# Shaping a minibinder for the Pan1 EH domain

The target is an EH domain of the actin cytoskeleton-regulatory complex protein Pan1 from Aspergillus clavatus.

Target sequence: DQAKFEQLFKSAVGDSQTIDGGKAKELLLRSRLPGSELSKIWILSDTTKSGQLFFPEFALAMYLCNLRITGRELPPSLPEKIKNEVSSM

Starting binder, 88 residues: NSAKERRKEQIIAMLENMMFIIKRAKSSRHKKLMGLLYVKEIRRVMKKNKASKKYFSLLDRIEKYVKNKDFKNAEKAEKKLVKQLKAD

The site is mostly helical. It includes the target's nonpolar Phe9, Phe55, Pro56, Ala59 and Met62, along with Tyr63, Asn66, Thr70 and the charged Arg72 and Glu85. The binder meets it with helices 1 and 2.

All structures here are computed, so every effect on binding is a prediction and not a measurement. Each step starts from the best design so far.

## Step 1: M19L/L37I

What follows from leucine at binder position 19 in helix 1 and isoleucine at 37 in helix 2?

Prediction: The pair is far inferior by the score. Binder Met19 has no steady target contact, while Leu37 rests on target Tyr63; the variant has no reliable pose. Isoleucine's branching near the backbone may fit poorly, but neither swap is isolated.

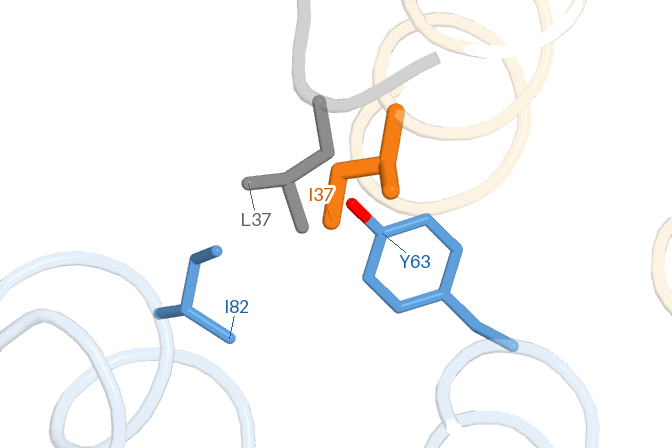
L37I near target Tyr63 and Ile82, with the old side chain gray, the new one orange and target residues blue. Dashes in these pictures mark polar contacts in a single prediction; some don't hold up in repeat predictions, and the text doesn't count them.

## Step 2: M14F/M34R

How does the binder fare with phenylalanine at 14 in helix 1 and arginine at 34 in helix 2?

Prediction: It comes out far behind. Binder Met14 lies against target Asn66 and Thr70, and binder Met34 against target Ala59 and Tyr63. With both replaced, no dependable complex emerges. Burying arginine's charge on a largely nonpolar surface is one possible cause.

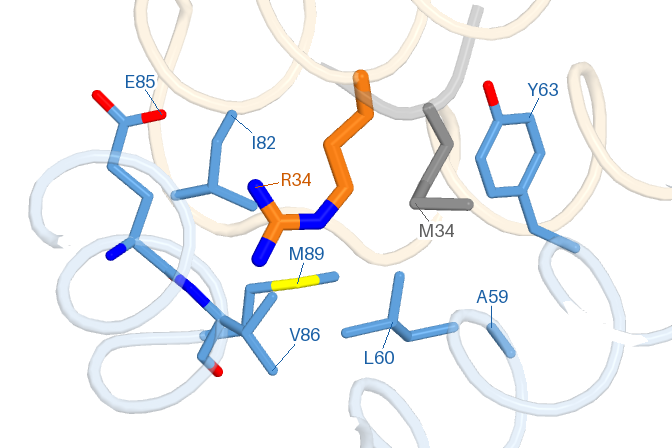
M34R among target residues including Ala59, Leu60 and Tyr63.

## Step 3: E16S/I21F

What if helix 1 takes serine at 16 and phenylalanine at 21?

Prediction: The predicted effect is strongly negative. Binder Glu16 only grazes target Gln2, whereas binder Ile21 sits against target Ala59 and Met62. The variant cannot be placed confidently, perhaps because a ring crowds the space isoleucine fills.

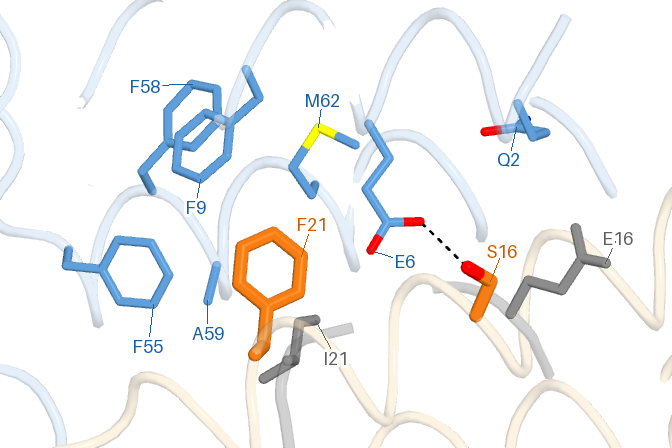
E16S/I21F with target residues including Gln2, Ala59 and Met62.

## Step 4: R24V

What does valine do in place of Arg24 in binder helix 1?

Prediction: The swap is predicted to be advantageous. Valine keeps arginine's contact with target Phe55, and binder Lys26 now reaches target Gln17. An uncharged, nonpolar side chain plausibly suits this aromatic neighbor better. R24V is carried forward.

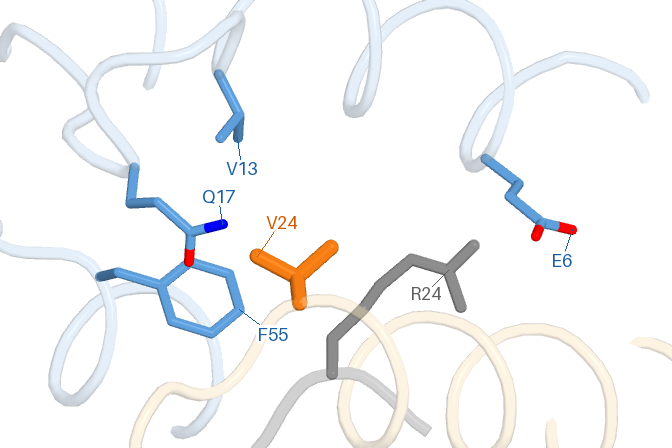
R24V with target Glu6, Val13, Gln17 and Phe55.

## Step 5: I21M

How does methionine compare with Ile21 in binder helix 1?

Prediction: It is far inferior by the score. Isoleucine here touches target Phe55 and Ala59, while methionine leaves the binder without a reliable pose. Both are hydrophobic, which suggests that isoleucine's compact, branched shape matters.

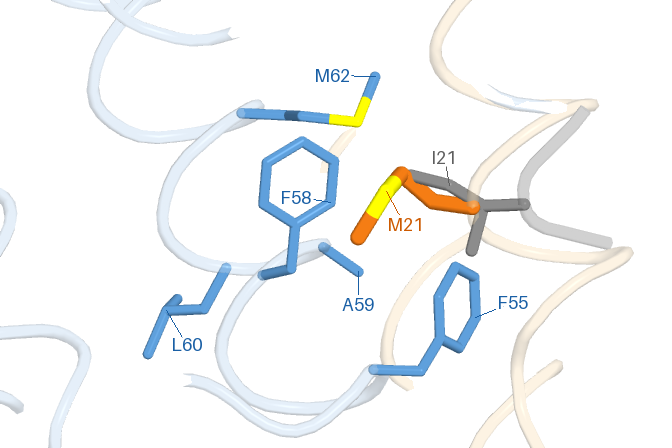
I21M laid onto the earlier design's pose, near target Phe55, Ala59 and Met62.

## Step 6: E41K

What happens when the charge at position 41 in binder helix 2 is reversed?

Prediction: The swap is predicted to be severely damaging. Glutamate contacts target Leu67, hydrogen-bonds to Thr70 and forms a salt bridge with Arg72. Lysine yields no convincing complex, probably because it turns attraction to that arginine into repulsion.

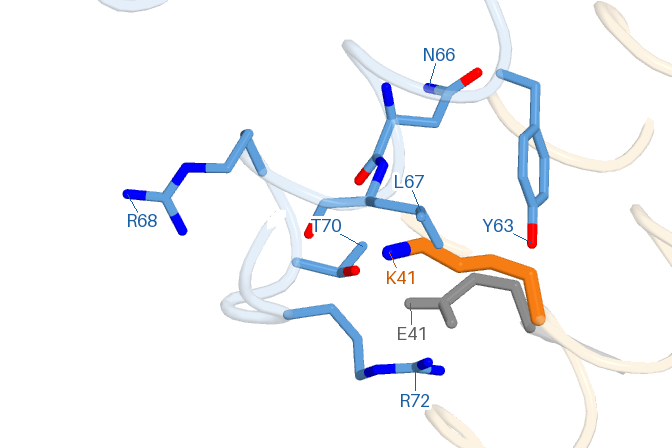
E41K laid onto the earlier design's pose, near target Leu67, Thr70 and Arg72.

## Step 7: R29H/L37I

What if helix 2 carries histidine at 29 and isoleucine at 37?

Prediction: The design comes out far behind. Binder Arg29 makes a salt bridge with target Glu85 and a hydrogen bond to Ser88; binder Leu37 meets target Tyr63. The variant's placement is uncertain. Shorter, mostly neutral histidine may forfeit the bridge, though L37I, shared with step 1, could also be responsible.

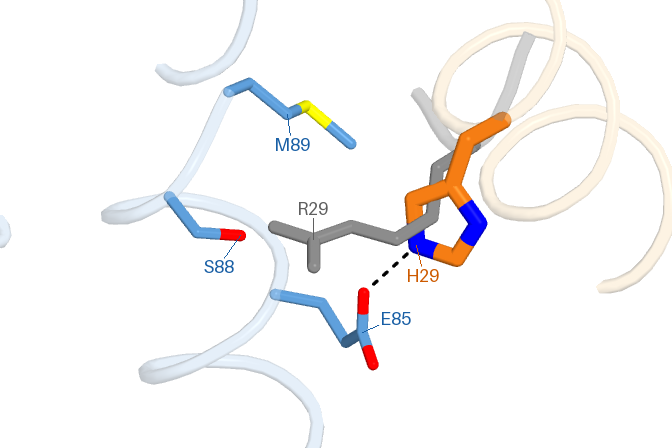
R29H beside target Glu85, Ser88 and Met89.

## Step 8: V24M/M34F

What follows from methionine at 24 in helix 1 and phenylalanine at 34 in helix 2?

Prediction: The pair is superior by the score. Binder Met24 keeps target Phe55 and adds Phe9 and Lys10. Binder Phe34 keeps target Ala59 and trades Tyr63 for Pro56 and Leu60. Elsewhere, binder Ile21 regains target Met62, and binder His30 leaves target Phe55. The larger side chains seem to cover the nonpolar surface more fully, though their shares cannot be separated. Both are kept.

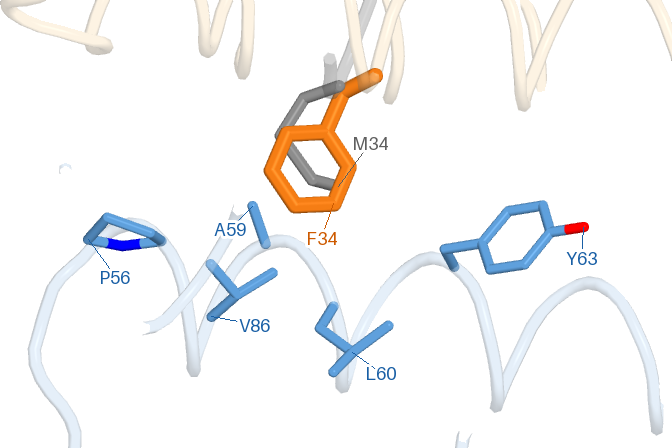
M34F with target Pro56, Ala59, Leu60, Tyr63 and Val86.

## Step 9: H30F/Y38F

How do phenylalanines at 30 and 38 in helix 2 fare?

Prediction: The predicted effect is strongly negative. Binder Phe30 retains histidine's contact with target Pro56 and adds Ala59, Val86 and Met89. Binder Phe38 still touches target Tyr63 and Asn66 but, lacking the hydroxyl, loses the hydrogen bonds to Asn66 and the Tyr63 backbone. Binder Asn17 also loses its bond to Asn66. These polar losses may outweigh the added packing.

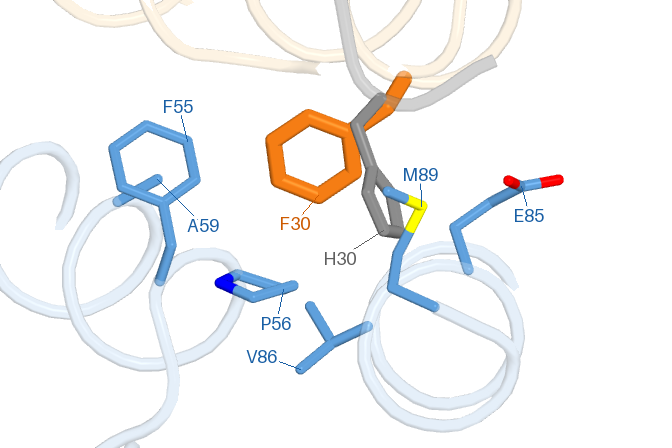
H30F with target residues including Pro56, Ala59, Val86 and Met89.

## Step 10: M14I/F20Y

What if helix 1 takes isoleucine at 14 and tyrosine at 20?

Prediction: The variant is far inferior by the score, with no trustworthy pose. Beforehand, binder Met14 meets target Asn66 and Thr70, and binder Phe20 nestles among target Phe5, Glu6, Phe9, Phe55 and Met62. A buried hydroxyl at 20 or shorter reach at 14 could be the cause.

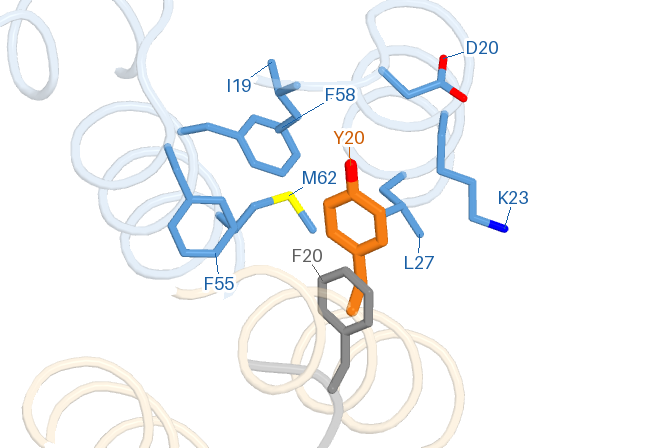
F20Y with target residues including Phe55, Phe58 and Met62.

## Step 11: I21M

How does methionine at 21 fare now that the binder carries Met24 and Phe34?

Prediction: It again comes out far behind. Isoleucine's packing against target Phe55, Ala59 and Met62 gives way to an uncertain complex. The apparent shape preference survives the change of neighbors.

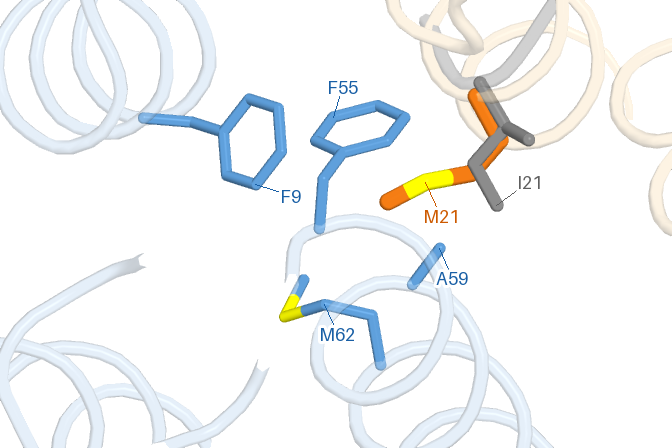
I21M with target Phe9, Phe55, Ala59 and Met62.

## Step 12: N17V/L33Y

What do valine at 17 in helix 1 and tyrosine at 33 in helix 2 do?

Prediction: They are predicted to be highly damaging. Binder Asn17 touches target Met62 and hydrogen-bonds to Asn66, while binder Leu33 only brushes target Glu85 and Val86. No reliable pose remains. Valine's side chain cannot make that hydrogen bond, which may contribute.

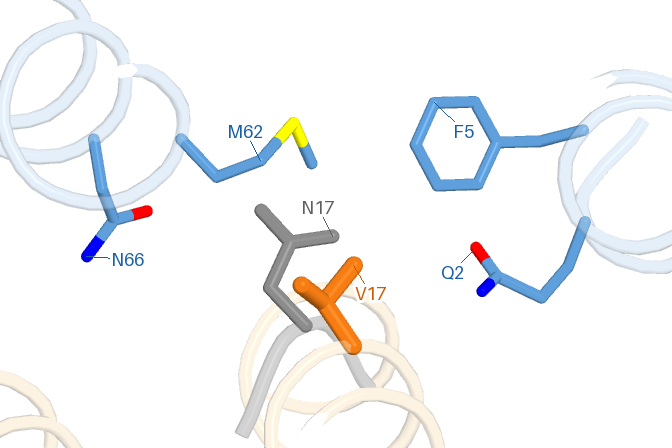
N17V with target Gln2, Phe5, Met62 and Asn66.

## Step 13: M19I/A25L

What follows from isoleucine at 19 in helix 1 and leucine at 25 in the loop after it?

Prediction: The pair comes out ahead. Binder position 19 still has no steady target contact. Where alanine touches only target Phe55, leucine also reaches Pro56 and Ala59. Binder Met24 gains target Phe58 and Ala59, and binder Phe34 gains target Val86, although binder Phe20 and Ile21 leave target Phe55. Fuller nonpolar packing from the loop is a plausible reason, but M19I may act indirectly. Both swaps are carried forward.

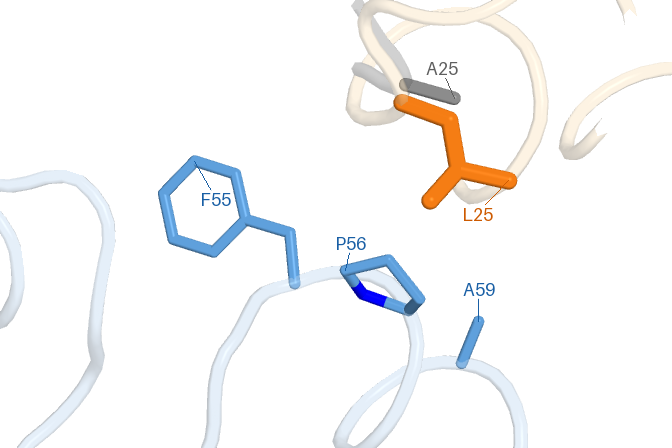
A25L beside target Phe55, Pro56 and Ala59.

## Step 14: F34G/V45K

What if helix 2 has glycine at 34 and lysine at 45?

Prediction: The predicted effect is sharply negative. Binder Phe34 covers target Ala59, Leu60 and Val86, and binder Val45 touches target Thr70. The variant has no dependable placement. Glycine removes the ring and may loosen the helix, while lysine puts charge at a packing position.

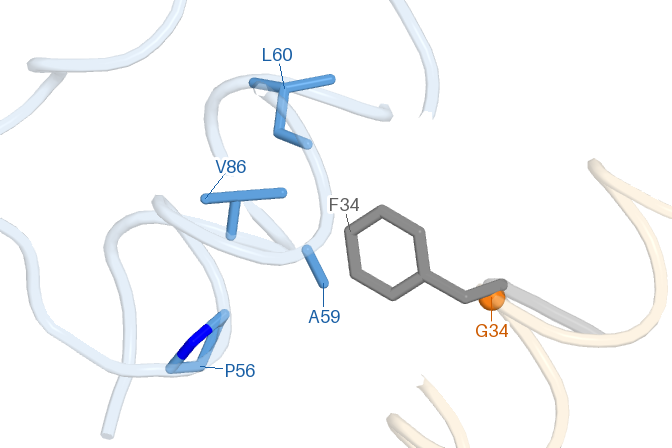
F34G laid onto the earlier design's pose, with target Pro56, Ala59, Leu60 and Val86.

## Step 15: F34N/E41K

How do asparagine at 34 and lysine at 41 in helix 2 fare?

Prediction: They are far inferior by the score, and the pose is unresolved. The swaps remove the ring against target Ala59, Leu60 and Val86 and the acid paired with target Arg72. E41K alone is strongly unfavorable in step 6, so this reveals little about asparagine.

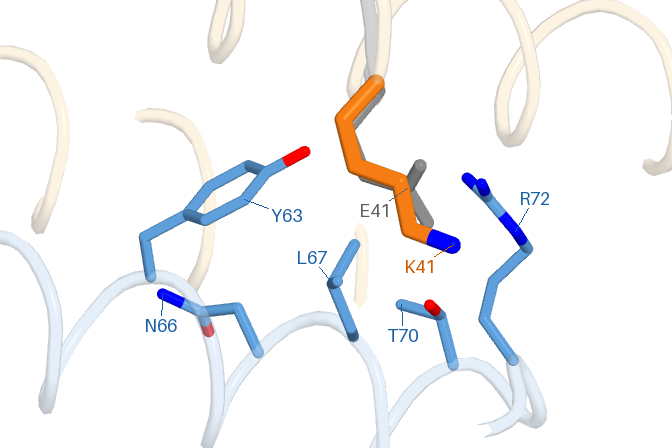
E41K laid onto the earlier design's pose, beside target Leu67, Thr70 and Arg72.

## Step 16: L25K/L33E

What happens with lysine at loop position 25 and glutamate at 33 in helix 2?

Prediction: The design comes out far behind. Binder Leu25 lies on target Phe55, Pro56 and Ala59, and binder Leu33 now rests on target Glu85. The charged variant gives no convincing complex. Lysine may suit the nonpolar patch poorly, and glutamate may repel Glu85.

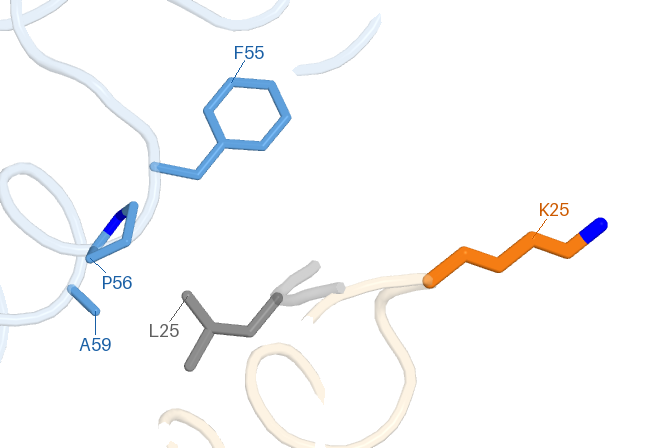
L25K laid onto the earlier design's pose, with target Phe55, Pro56 and Ala59.

## Step 17: E16Y/F20G

What do tyrosine at 16 and glycine at 20 do in helix 1?

Prediction: They are predicted to be very damaging. Tyrosine keeps glutamate's contact with target Gln2. Glycine merely skims target Phe9, where phenylalanine engages Phe5, Glu6, Phe9 and Met62. Binder Tyr38 also loses its bond to the target Tyr63 backbone. The missing ring is the likelier cause.

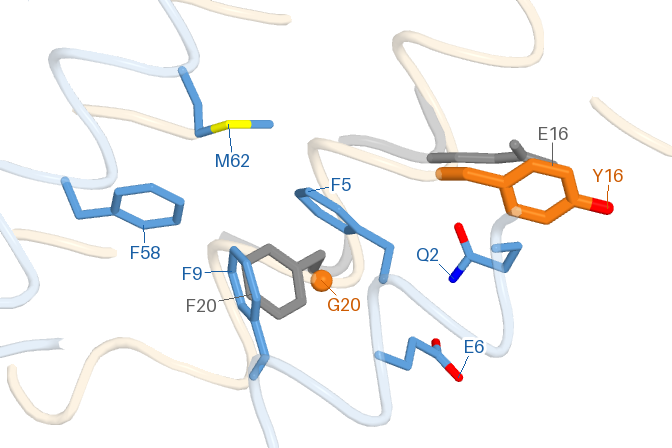
E16Y/F20G with target residues including Gln2, Phe5, Phe9 and Met62.

## Step 18: F20M

How does methionine compare with Phe20 in binder helix 1?

Prediction: It is inferior by the score. Methionine keeps target Phe5, Glu6 and Phe9 but misses Met62. Despite new packing elsewhere, hydrogen bonds vanish between binder Asn17 and target Asn66, and between binder Tyr38 and the target Tyr63 backbone. A flexible nonpolar chain appears to replace the ring only partly.

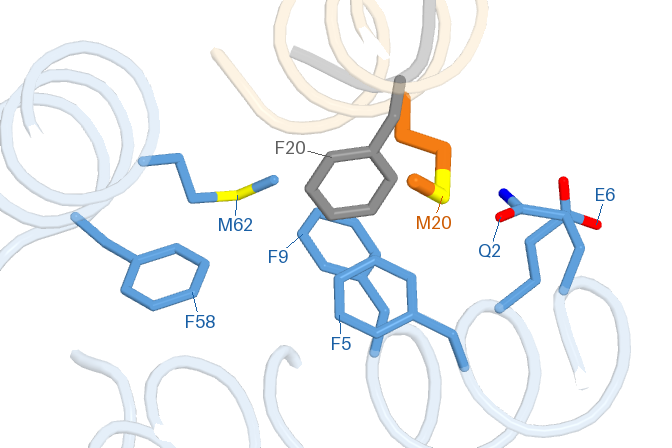
F20M with target residues including Phe5, Glu6, Phe9 and Met62.

## Step 19: F20E/R44L

What follows from glutamate at 20 in helix 1 and leucine at 44 in helix 2?

Prediction: The predicted effect is strongly negative. Binder Glu20 holds none of phenylalanine's contacts, perhaps because its charge suits neither the target's rings nor its Glu6. Replacing binder Arg44 removes a like charge near target Arg72, but also a hydrogen bond to target Thr70, and leucine scarcely reaches Arg72.

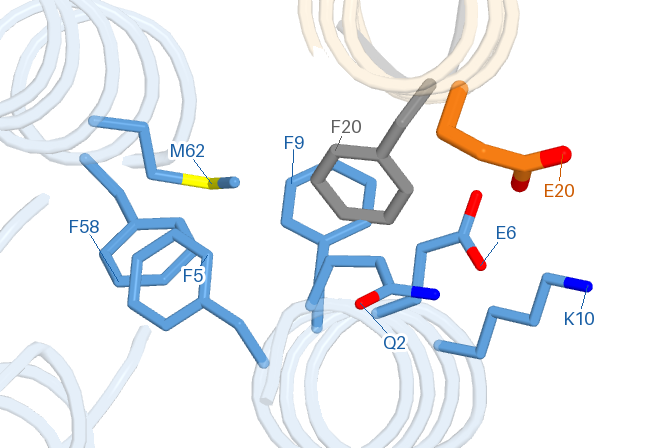
F20E with target residues including Phe5, Glu6, Phe9 and Met62.

## The resulting design: M19I/R24M/A25L/M34F

The best design overall comes from step 13. It is far superior to the start by the score, and its interface is confidently predicted.

Final sequence: NSAKERRKEQIIAMLENMIFIIKMLKSSRHKKLFGLLYVKEIRRVMKKNKASKKYFSLLDRIEKYVKNKDFKNAEKAEKKLVKQLKAD

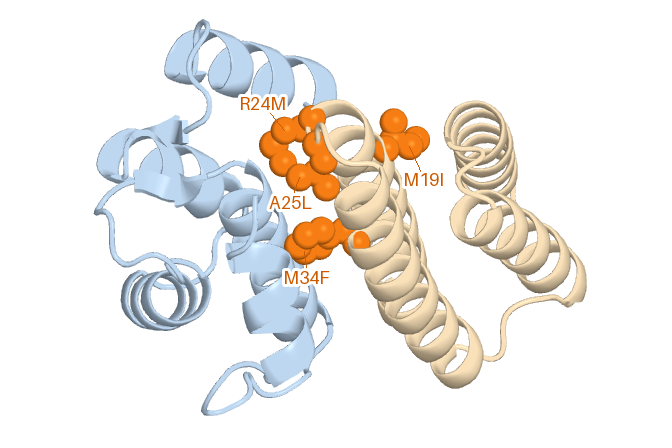
The whole final complex, with the target pale blue, the binder pale orange and side chains that differ from the start as orange spheres.

## What this target wants from a binder

The predictions favor broad nonpolar coverage of the target surface around Phe9, Phe55, Pro56 and Ala59. On the binder, that means a phenyl ring at 20, compact isoleucine at 21, and sizeable hydrophobic side chains such as Met24, Leu25 and Phe34, although the support for those three comes from paired swaps.

They also favor polar partners beside this patch. The clearest is binder Glu41, facing target Thr70 and Arg72. Paired swaps further suggest keeping binder Asn17 and Tyr38 for hydrogen bonds to target Asn66, binder Arg29 opposite target Glu85, and the packing of binder Met14 and Leu37.

The predictions disfavor lysine at binder position 41, methionine at 20 or 21, and variants that put charge or glycine on the nonpolar patch. Extra packing is not enough in itself, especially where hydrogen bonds are lost along the way.